# Lecture Notes: Refining a Nanobody Against an Antitoxin Xre/MbcA/ParS Toxin-Binding Domain-Containing Protein

The target is an antitoxin Xre/MbcA/ParS toxin-binding domain-containing protein from Betaproteobacteria.

Target sequence: MARRKCEGVFSREESAKLLRLARVAARSAEVFEHLDLAIGWLKSPTAALGGVTPLSLIDTDIGADSVMDTLGRIEHSVFA

Starting nanobody, numbered sequentially along the chain: QVQLQESGGGLVQAGSSLRLACAATGSILLILNMGWYRQAPGKQRGMVAIINRRGDTIYADSVKGRFTISRDNAKNTVYLQMNSLKPEDTATYYCHARVLGEINGYWIDQDYWGQGTQVTVSS

The two are predicted to dock like this:
Amino acid sequence: MARRKCEGVFSREESAKLLRLARVAARSAEVFEHLDLAIGWLKSPTAALGGVTPLSLIDTDIGADSVMDTLGRIEHSVFA
Amino acid sequence: QVQLQESGGGLVQAGSSLRLACAATGSILLILNMGWYRQAPGKQRGMVAIINRRGDTIYADSVKGRFTISRDNAKNTVYLQMNSLKPEDTATYYCHARVLGEINGYWIDQDYWGQGTQVTVSS
Repeated sequence: MARRKCEGVFSREESAKLLRLARVAARSAEVFEHLDLAIGWLKSPTAALGGVTPLSLIDTDIGADSVMDTLGRIEHSVFA
Repeated sequence: QVQLQESGGGLVQAGSSLRLACAATGSILLILNMGWYRQAPGKQRGMVAIINRRGDTIYADSVKGRFTISRDNAKNTVYLQMNSLKPEDTATYYCHARVLGEINGYWIDQDYWGQGTQVTVSS
């Protein structure tokens, strides 16, 4: 008997990760305005994030915040 | 990489109009913003107008109501319509773009500058 979660209910940690993924995916689609480009960005090493993929950072609140900050800078960039 | 090609500068009399254009070409995934800066001899380069992906614009106070920035996203081109030109507008005008591109497998946003186009406004 090795069931960690009853009846298909996600743990609090699993639910938090799913919510972070959903939030980041929705923001990426808004910012890039092209689904293929948004997916490409999430899966690609990004210099602004220290050479890691955005997708690799959403396992934590701090990582997801970094991704969201980067998306904000992309969307609202008005400086050289 | 990305190249910015400016056009439209020249010598005009005060009260005249000019329209600058700047086209971005090269390895472009996304343009984050484009804009115009200017530098007169002995002065620091200063912002004139910026437009971002959302269409938000920022103008220097000295050009509000006289200059209009616009973009054509299909052509990766930004325009600066300069009306009611004054001798104080005399400067080299530089196009700027912040562009997301791919370099060696990494997605990187970088700043690019044109070579500048001279605008001279005589009295």

The structures, and every verdict on an edit, are computed rather than measured: a structure prediction model scored each interface, and the scores were compared.

## Step 1: leucine 30 to tyrosine, isoleucine 58 to asparagine

With both replacements, the nanobody was a better predicted binder than the start, and it became the baseline. Leu30, in CDR1, had touched target Phe32 and Leu37. Tyr30 kept both, added contacts with Val31 and Ile74, and hydrogen-bonded to the backbone of Val31. In CDR2, Asn58 still touched target Val78, as Ile58 had. Tyrosine's ring and hydroxyl probably suited this mixed surface, but the two effects cannot be separated.

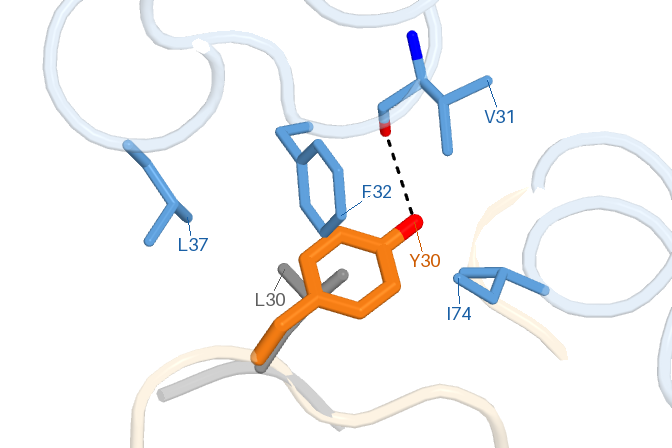
Leucine 30 to tyrosine, with target Val31, Phe32, Leu37 and Ile74; the old side chain is gray, the new one orange and the target blue. Each close-up shows one of several predicted models, with close polar atoms joined by dashes; only those that persist from model to model count as bonds in the text.

## Step 2: aspartate 109 to glutamate

This single replacement in CDR3 was predicted to improve binding, and it was carried into the baseline. Asp109 had made no steady contact with the target, whereas Glu109 formed a salt bridge with target Arg73. Both side chains are acidic, so the likely benefit was glutamate's extra length, which let the charge reach its partner.

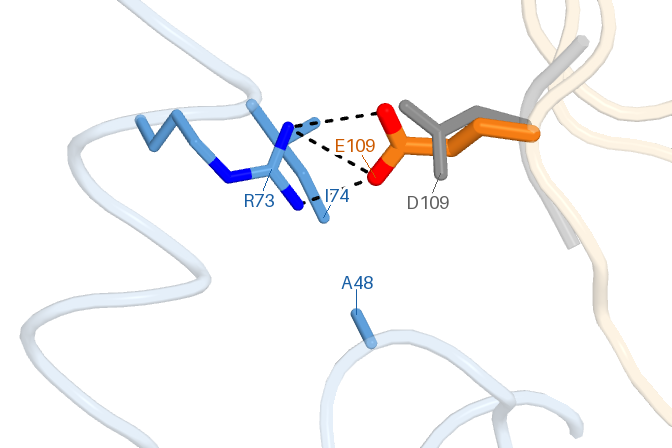
Aspartate 109 to glutamate, with target Ala48, Arg73 and Ile74.

## Step 3: asparagine 52 to threonine, tyrosine 106 to isoleucine, tryptophan 107 to phenylalanine

Computed binding went down sharply with this trio, and the baseline stayed as it was. In CDR2, Asn52 had hydrogen-bonded to the backbone of target His76 and touched Val78; Thr52 touched only Glu75. In CDR3, Ile106 kept Pro45 but exchanged Gly51 for Thr46. Phe107 lost Trp107's side-chain hydrogen bond to target Ser44 and its contact with Gly40. The whole pose also shifted, so no one replacement can be blamed.

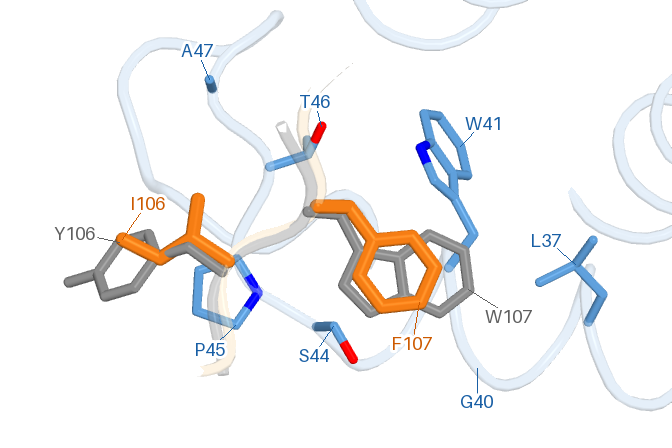
Tryptophan 107 to phenylalanine and tyrosine 106 to isoleucine, with target Leu37, Gly40, Trp41, Ser44, Pro45, Thr46 and Ala47.

## Step 4: tyrosine 106 to threonine

Tested alone, this CDR3 replacement left predicted binding about level, and the baseline was kept. Tyr106 had rested against target Pro45 and Gly51. The smaller Thr106 gave up Gly51 but touched Thr46 and Ala47 beside Pro45. One set of contacts seems to have made up for the other, which suggests that a large aromatic ring was not essential here.

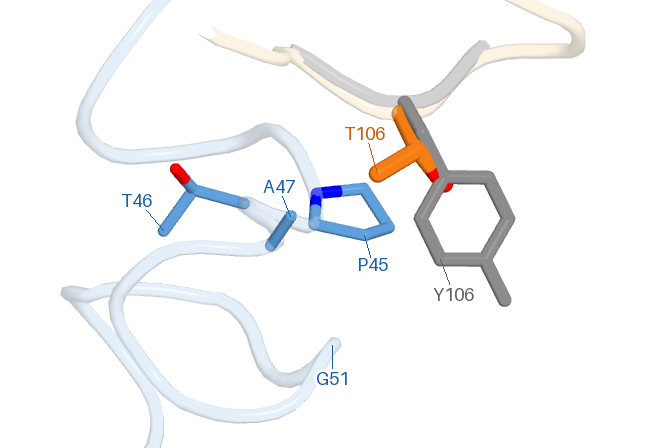
Tyrosine 106 to threonine, with target Pro45, Thr46, Ala47 and Gly51.

## Step 5: leucine 32 to methionine, arginine 54 to tyrosine, leucine 100 to valine

Together these made a much poorer predicted binder, so the baseline did not change. Arg54, in CDR2, had formed a salt bridge with target Glu75 and a hydrogen bond to His76. Tyr54 still touched Glu75 and gained a hydrogen bond to the backbone of Val31, but it carried no charge to pair with the glutamate. In CDR3, the shorter Val100 lost Leu100's contact with target Phe32. Met32, in CDR1, kept Ile74 and added Ser77. Losing the salt bridge probably hurt, though its share is unknown.

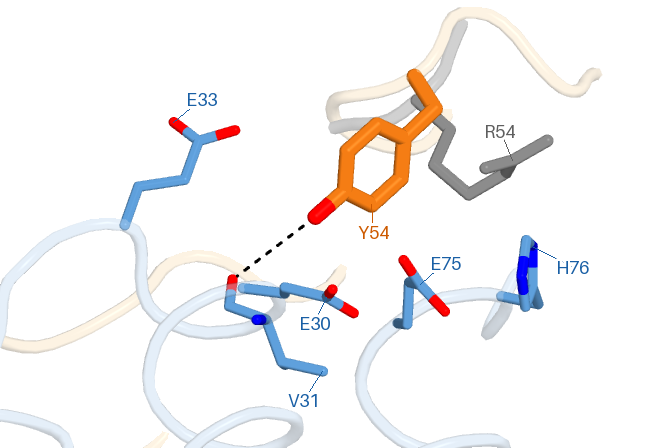
Arginine 54 to tyrosine, with target Glu30, Val31, Glu33, Glu75 and His76.

## Step 6: glutamate 102 to lysine

The modelled interaction was about as strong as before, and the baseline stood. Glu102, in CDR3, had no steady contact with the target. Lys102 hydrogen-bonded to target Ser44, but Trp107 no longer did; its side chain bonded to the backbone of Gly40 instead. The new bond thus came with the loss of an old one to the same serine, which may be why there was no net gain.

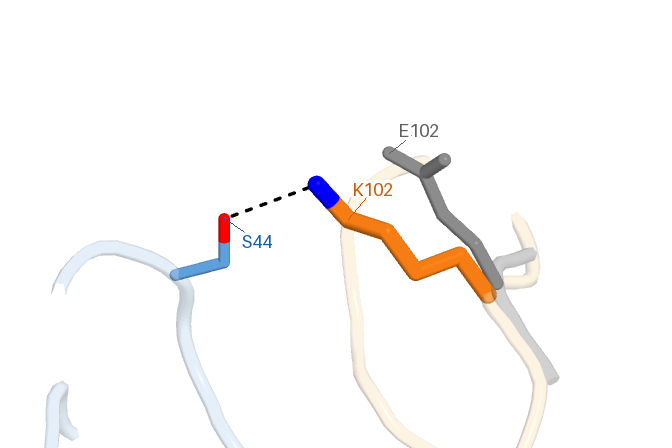
Glutamate 102 to lysine, with target Ser44.

## Step 7: arginine 54 to threonine, asparagine 58 to methionine, tryptophan 107 to isoleucine

This combination brought a large predicted loss and was not adopted. Thr54 had neither the charge nor the reach of Arg54, and its bonds to target Glu75 and His76 disappeared. Met58 could not replace Asn58's hydrogen bond to the backbone of target Val78 and made only slight contact there. Ile107 touched Gly40 and Trp41 but lost Leu37, Thr46 and the side-chain bond to Ser44. The pose moved as well, leaving the individual costs unresolved.

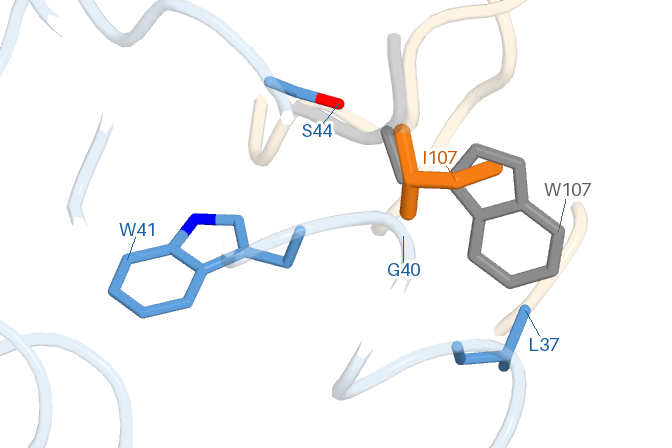
Tryptophan 107 to isoleucine, with the old binder laid onto the new pose and target Leu37, Gly40, Trp41 and Ser44.

## Step 8: leucine 32 to valine, asparagine 58 to isoleucine, tryptophan 107 to phenylalanine

The result was a poorer predicted binder, and the baseline remained in place. Val32 still touched target Ile74. Phe107 held all of Trp107's packing contacts and its backbone bonds, losing only the side-chain bond to Ser44. Ile58 touched Val78 but could not hydrogen-bond to its backbone as Asn58 had. That lost polar contact is a plausible cause, not an isolated one.

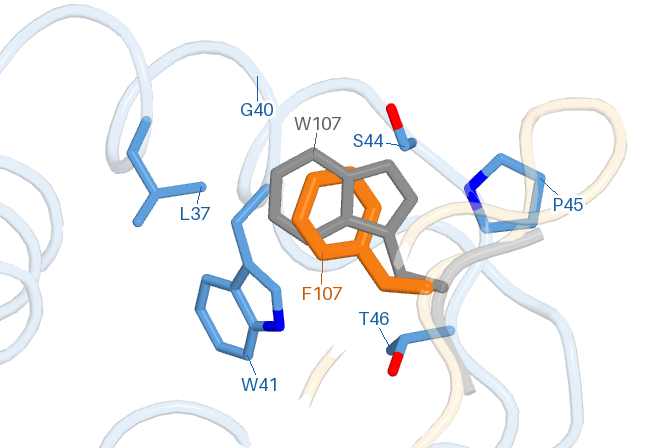
Tryptophan 107 to phenylalanine, with target Leu37, Gly40, Trp41, Ser44, Pro45 and Thr46.

## Step 9: leucine 32 to phenylalanine

On its own, this CDR1 replacement was predicted to impair binding badly, and it was dropped. Phe32 touched target Ile74 just as Leu32 had, so the listed contacts do not explain the drop. The bulkier, rigid ring may have fitted poorly in its surroundings.

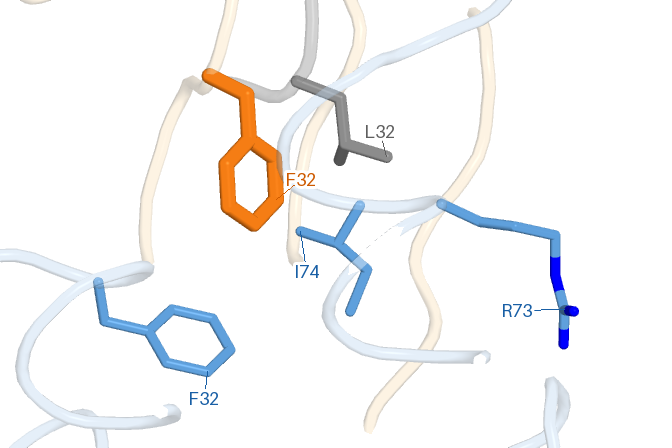
Leucine 32 to phenylalanine, with target Phe32, Arg73 and Ile74.

## Step 10: isoleucine 50 to phenylalanine, arginine 53 to histidine

Computed binding fell a long way with this CDR2 pair, and the baseline was retained. Phe50 kept target Val78 but lost Phe79. Arg53 had formed a salt bridge with target Glu33; His53 instead touched Glu75 and hydrogen-bonded to the backbone of Val31. The lost charge pairing probably mattered, but the pose shifted too, and the pair was never split.

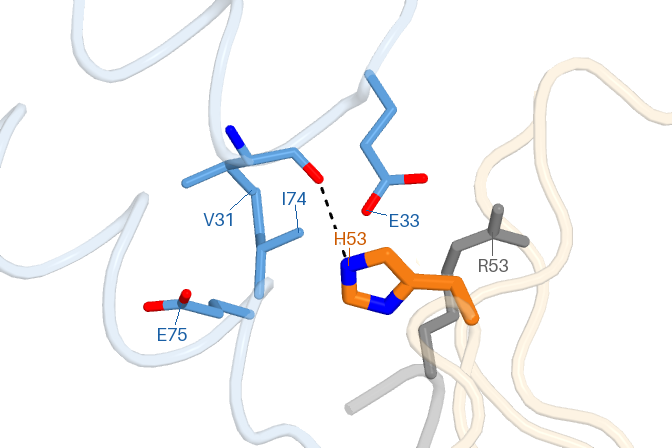
Arginine 53 to histidine, with target Val31, Glu33, Ile74 and Glu75.

## Step 11: histidine 96 to tyrosine, isoleucine 108 to proline

The modelled interaction became far weaker, so these CDR3 replacements were not kept. Tyr96 touched target Ala80, as His96 had. Pro108 lost Ile108's slight contact with Ala47, and neighboring Trp107 lost backbone hydrogen bonds to Thr46 and Ala47. Proline restricts the backbone, which may have disturbed that pairing.

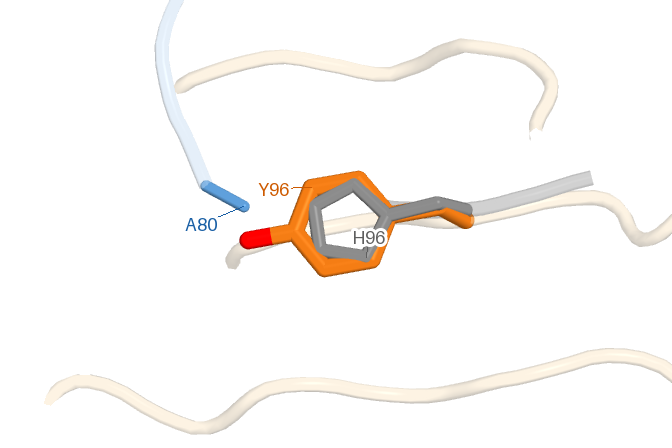
Histidine 96 to tyrosine, with target Ala80.

## Step 12: tyrosine 30 to phenylalanine

Removing this hydroxyl made little difference to predicted binding, and the baseline kept its tyrosine. Phe30 lost the hydrogen bond to the backbone of target Val31 and the contact with that residue, yet still touched Phe32, Leu37 and Ile74. The shared aromatic ring seems to have mattered more than the hydroxyl.

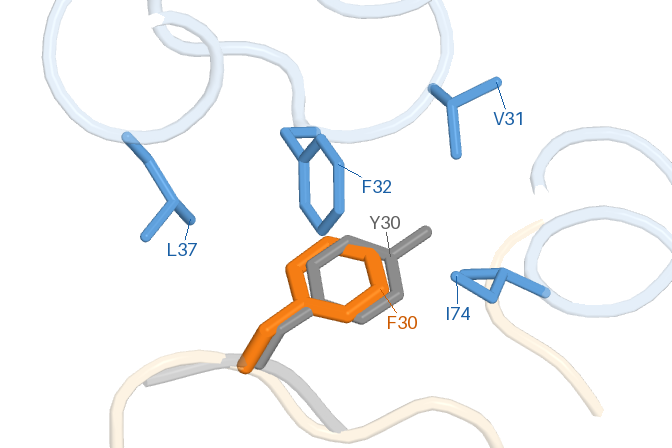
Tyrosine 30 to phenylalanine, with target Val31, Phe32, Leu37 and Ile74.

## Step 13: isoleucine 50 to valine, glutamate 109 to serine

This pair gave a much poorer predicted binder, and the baseline was unchanged. Val50, one carbon smaller, kept target Val78 but lost Phe79. Ser109, short and uncharged, could not maintain Glu109's salt bridge with target Arg73. Losing that bridge fits the benefit seen when it was first formed, but Val50 may have contributed.

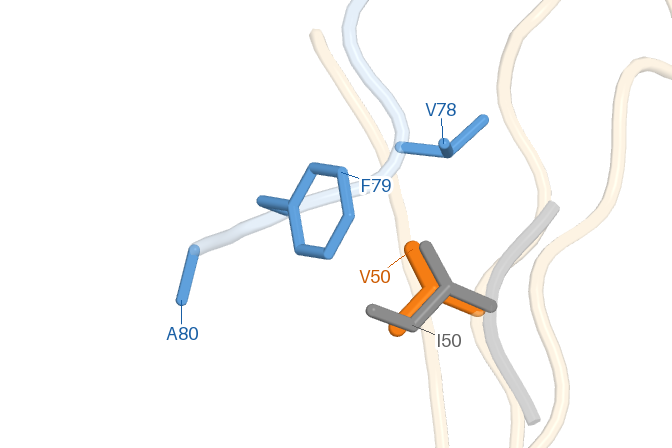
Isoleucine 50 to valine, with target Val78, Phe79 and Ala80.

## Step 14: tyrosine 30 to phenylalanine, tryptophan 107 to phenylalanine

Predicted binding held about steady with both replacements, and the baseline was not altered. Phe30 kept target Phe32 and Leu37 but lost the bond to Val31's backbone. Phe107 kept Trp107's packing and backbone bonds without the side-chain bond to Ser44. Aromatic packing apparently sufficed at both positions.

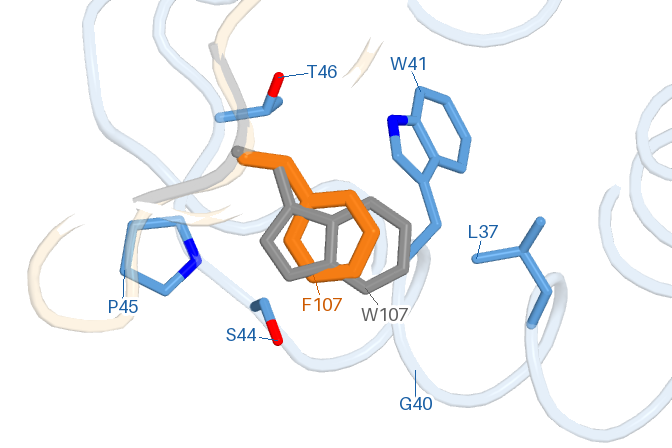
Tryptophan 107 to phenylalanine, with target Leu37, Gly40, Trp41, Ser44, Pro45 and Thr46.

## Step 15: asparagine 52 to threonine, asparagine 58 to lysine, tyrosine 106 to leucine

A large predicted loss followed, and the baseline survived again. Thr52 lost the hydrogen bond to His76's backbone and nearly all contact with target Val78. Lys58 gave up its bond to Val78's backbone and touched Phe79 instead. Leu106 kept Pro45 and gained Thr46 and Ala47. The lost CDR2 hydrogen bonds are the likelier problem, though the data do not separate them.

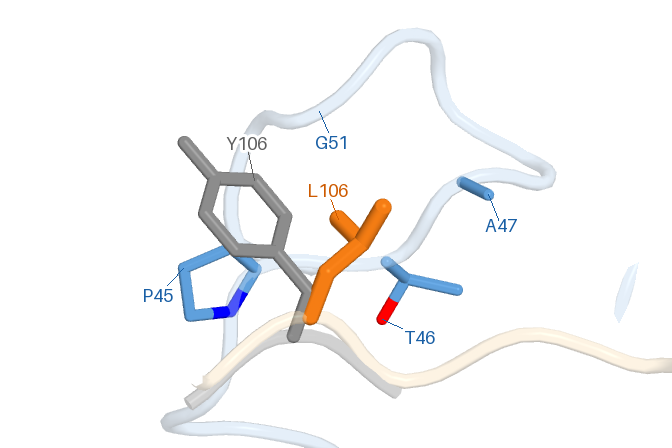
Tyrosine 106 to leucine, with target Pro45, Thr46, Ala47 and Gly51.

## Step 16: leucine 32 to isoleucine, tyrosine 106 to threonine, tryptophan 107 to phenylalanine

This trio was a better predicted binder and replaced the baseline. Ile32 kept target Ile74. Thr106 touched Pro45 and Thr46, and Phe107 retained Trp107's packing while losing the side-chain bond to Ser44 and the backbone bond to Thr46. The contact list shows no clear source for the gain, and the trio was not taken apart.

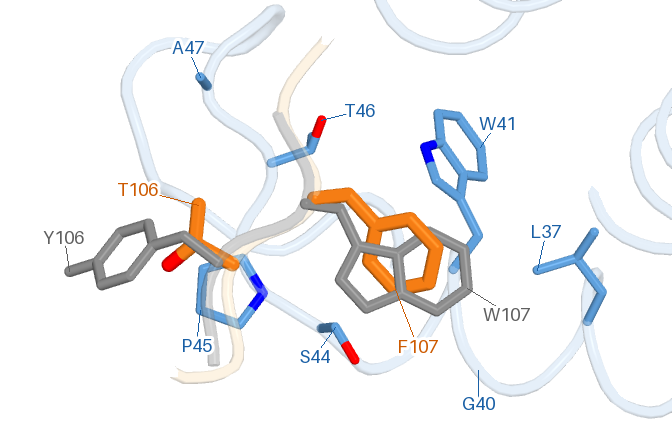
Tryptophan 107 to phenylalanine and tyrosine 106 to threonine, with target Leu37, Gly40, Trp41, Ser44, Pro45, Thr46 and Ala47.

## The final design

The last baseline was the best design overall, and a far better predicted binder than the start.

Final nanobody: QVQLQESGGGLVQAGSSLRLACAATGSILYIINMGWYRQAPGKQRGMVAIINRRGDTNYADSVKGRFTISRDNAKNTVYLQMNSLKPEDTATYYCHARVLGEINGTFIEQDYWGQGTQVTVSS

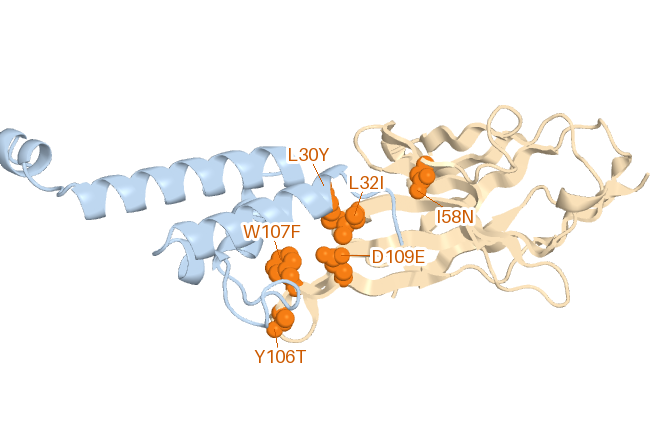
The whole final complex, with the target pale blue, the binder pale orange and the side chains that differ from the start shown as orange spheres.

## What this target wants from a binder

The predictions favor an aromatic residue at position 30, against target Phe32, Leu37 and Ile74; the tyrosine hydroxyl appears optional. Position 107 also suits an aromatic side chain, in the pocket around Leu37, Gly40, Trp41 and Ser44. Phenylalanine can serve there as well as tryptophan, while isoleucine appeared only in a much weaker combination.

Charge pairing is the second theme. Glutamate 109 facing target Arg73 has the clearest support. Arginines 53 and 54, facing Glu33 and Glu75, are best kept, although their replacements were tested only in groups. Asparagines 52 and 58 hydrogen-bond to the target's backbone at His76 and Val78, and every later combination that replaced either one scored worse.

Position 32 is sensitive: phenylalanine is best avoided, and isoleucine appears acceptable. Position 106 tolerates threonine. Isoleucine 50 is a cautious keep, as is isoleucine 108, where proline is a risk. Arg98 lies close to target Arg73, a pairing of like charges that was never tested by replacement.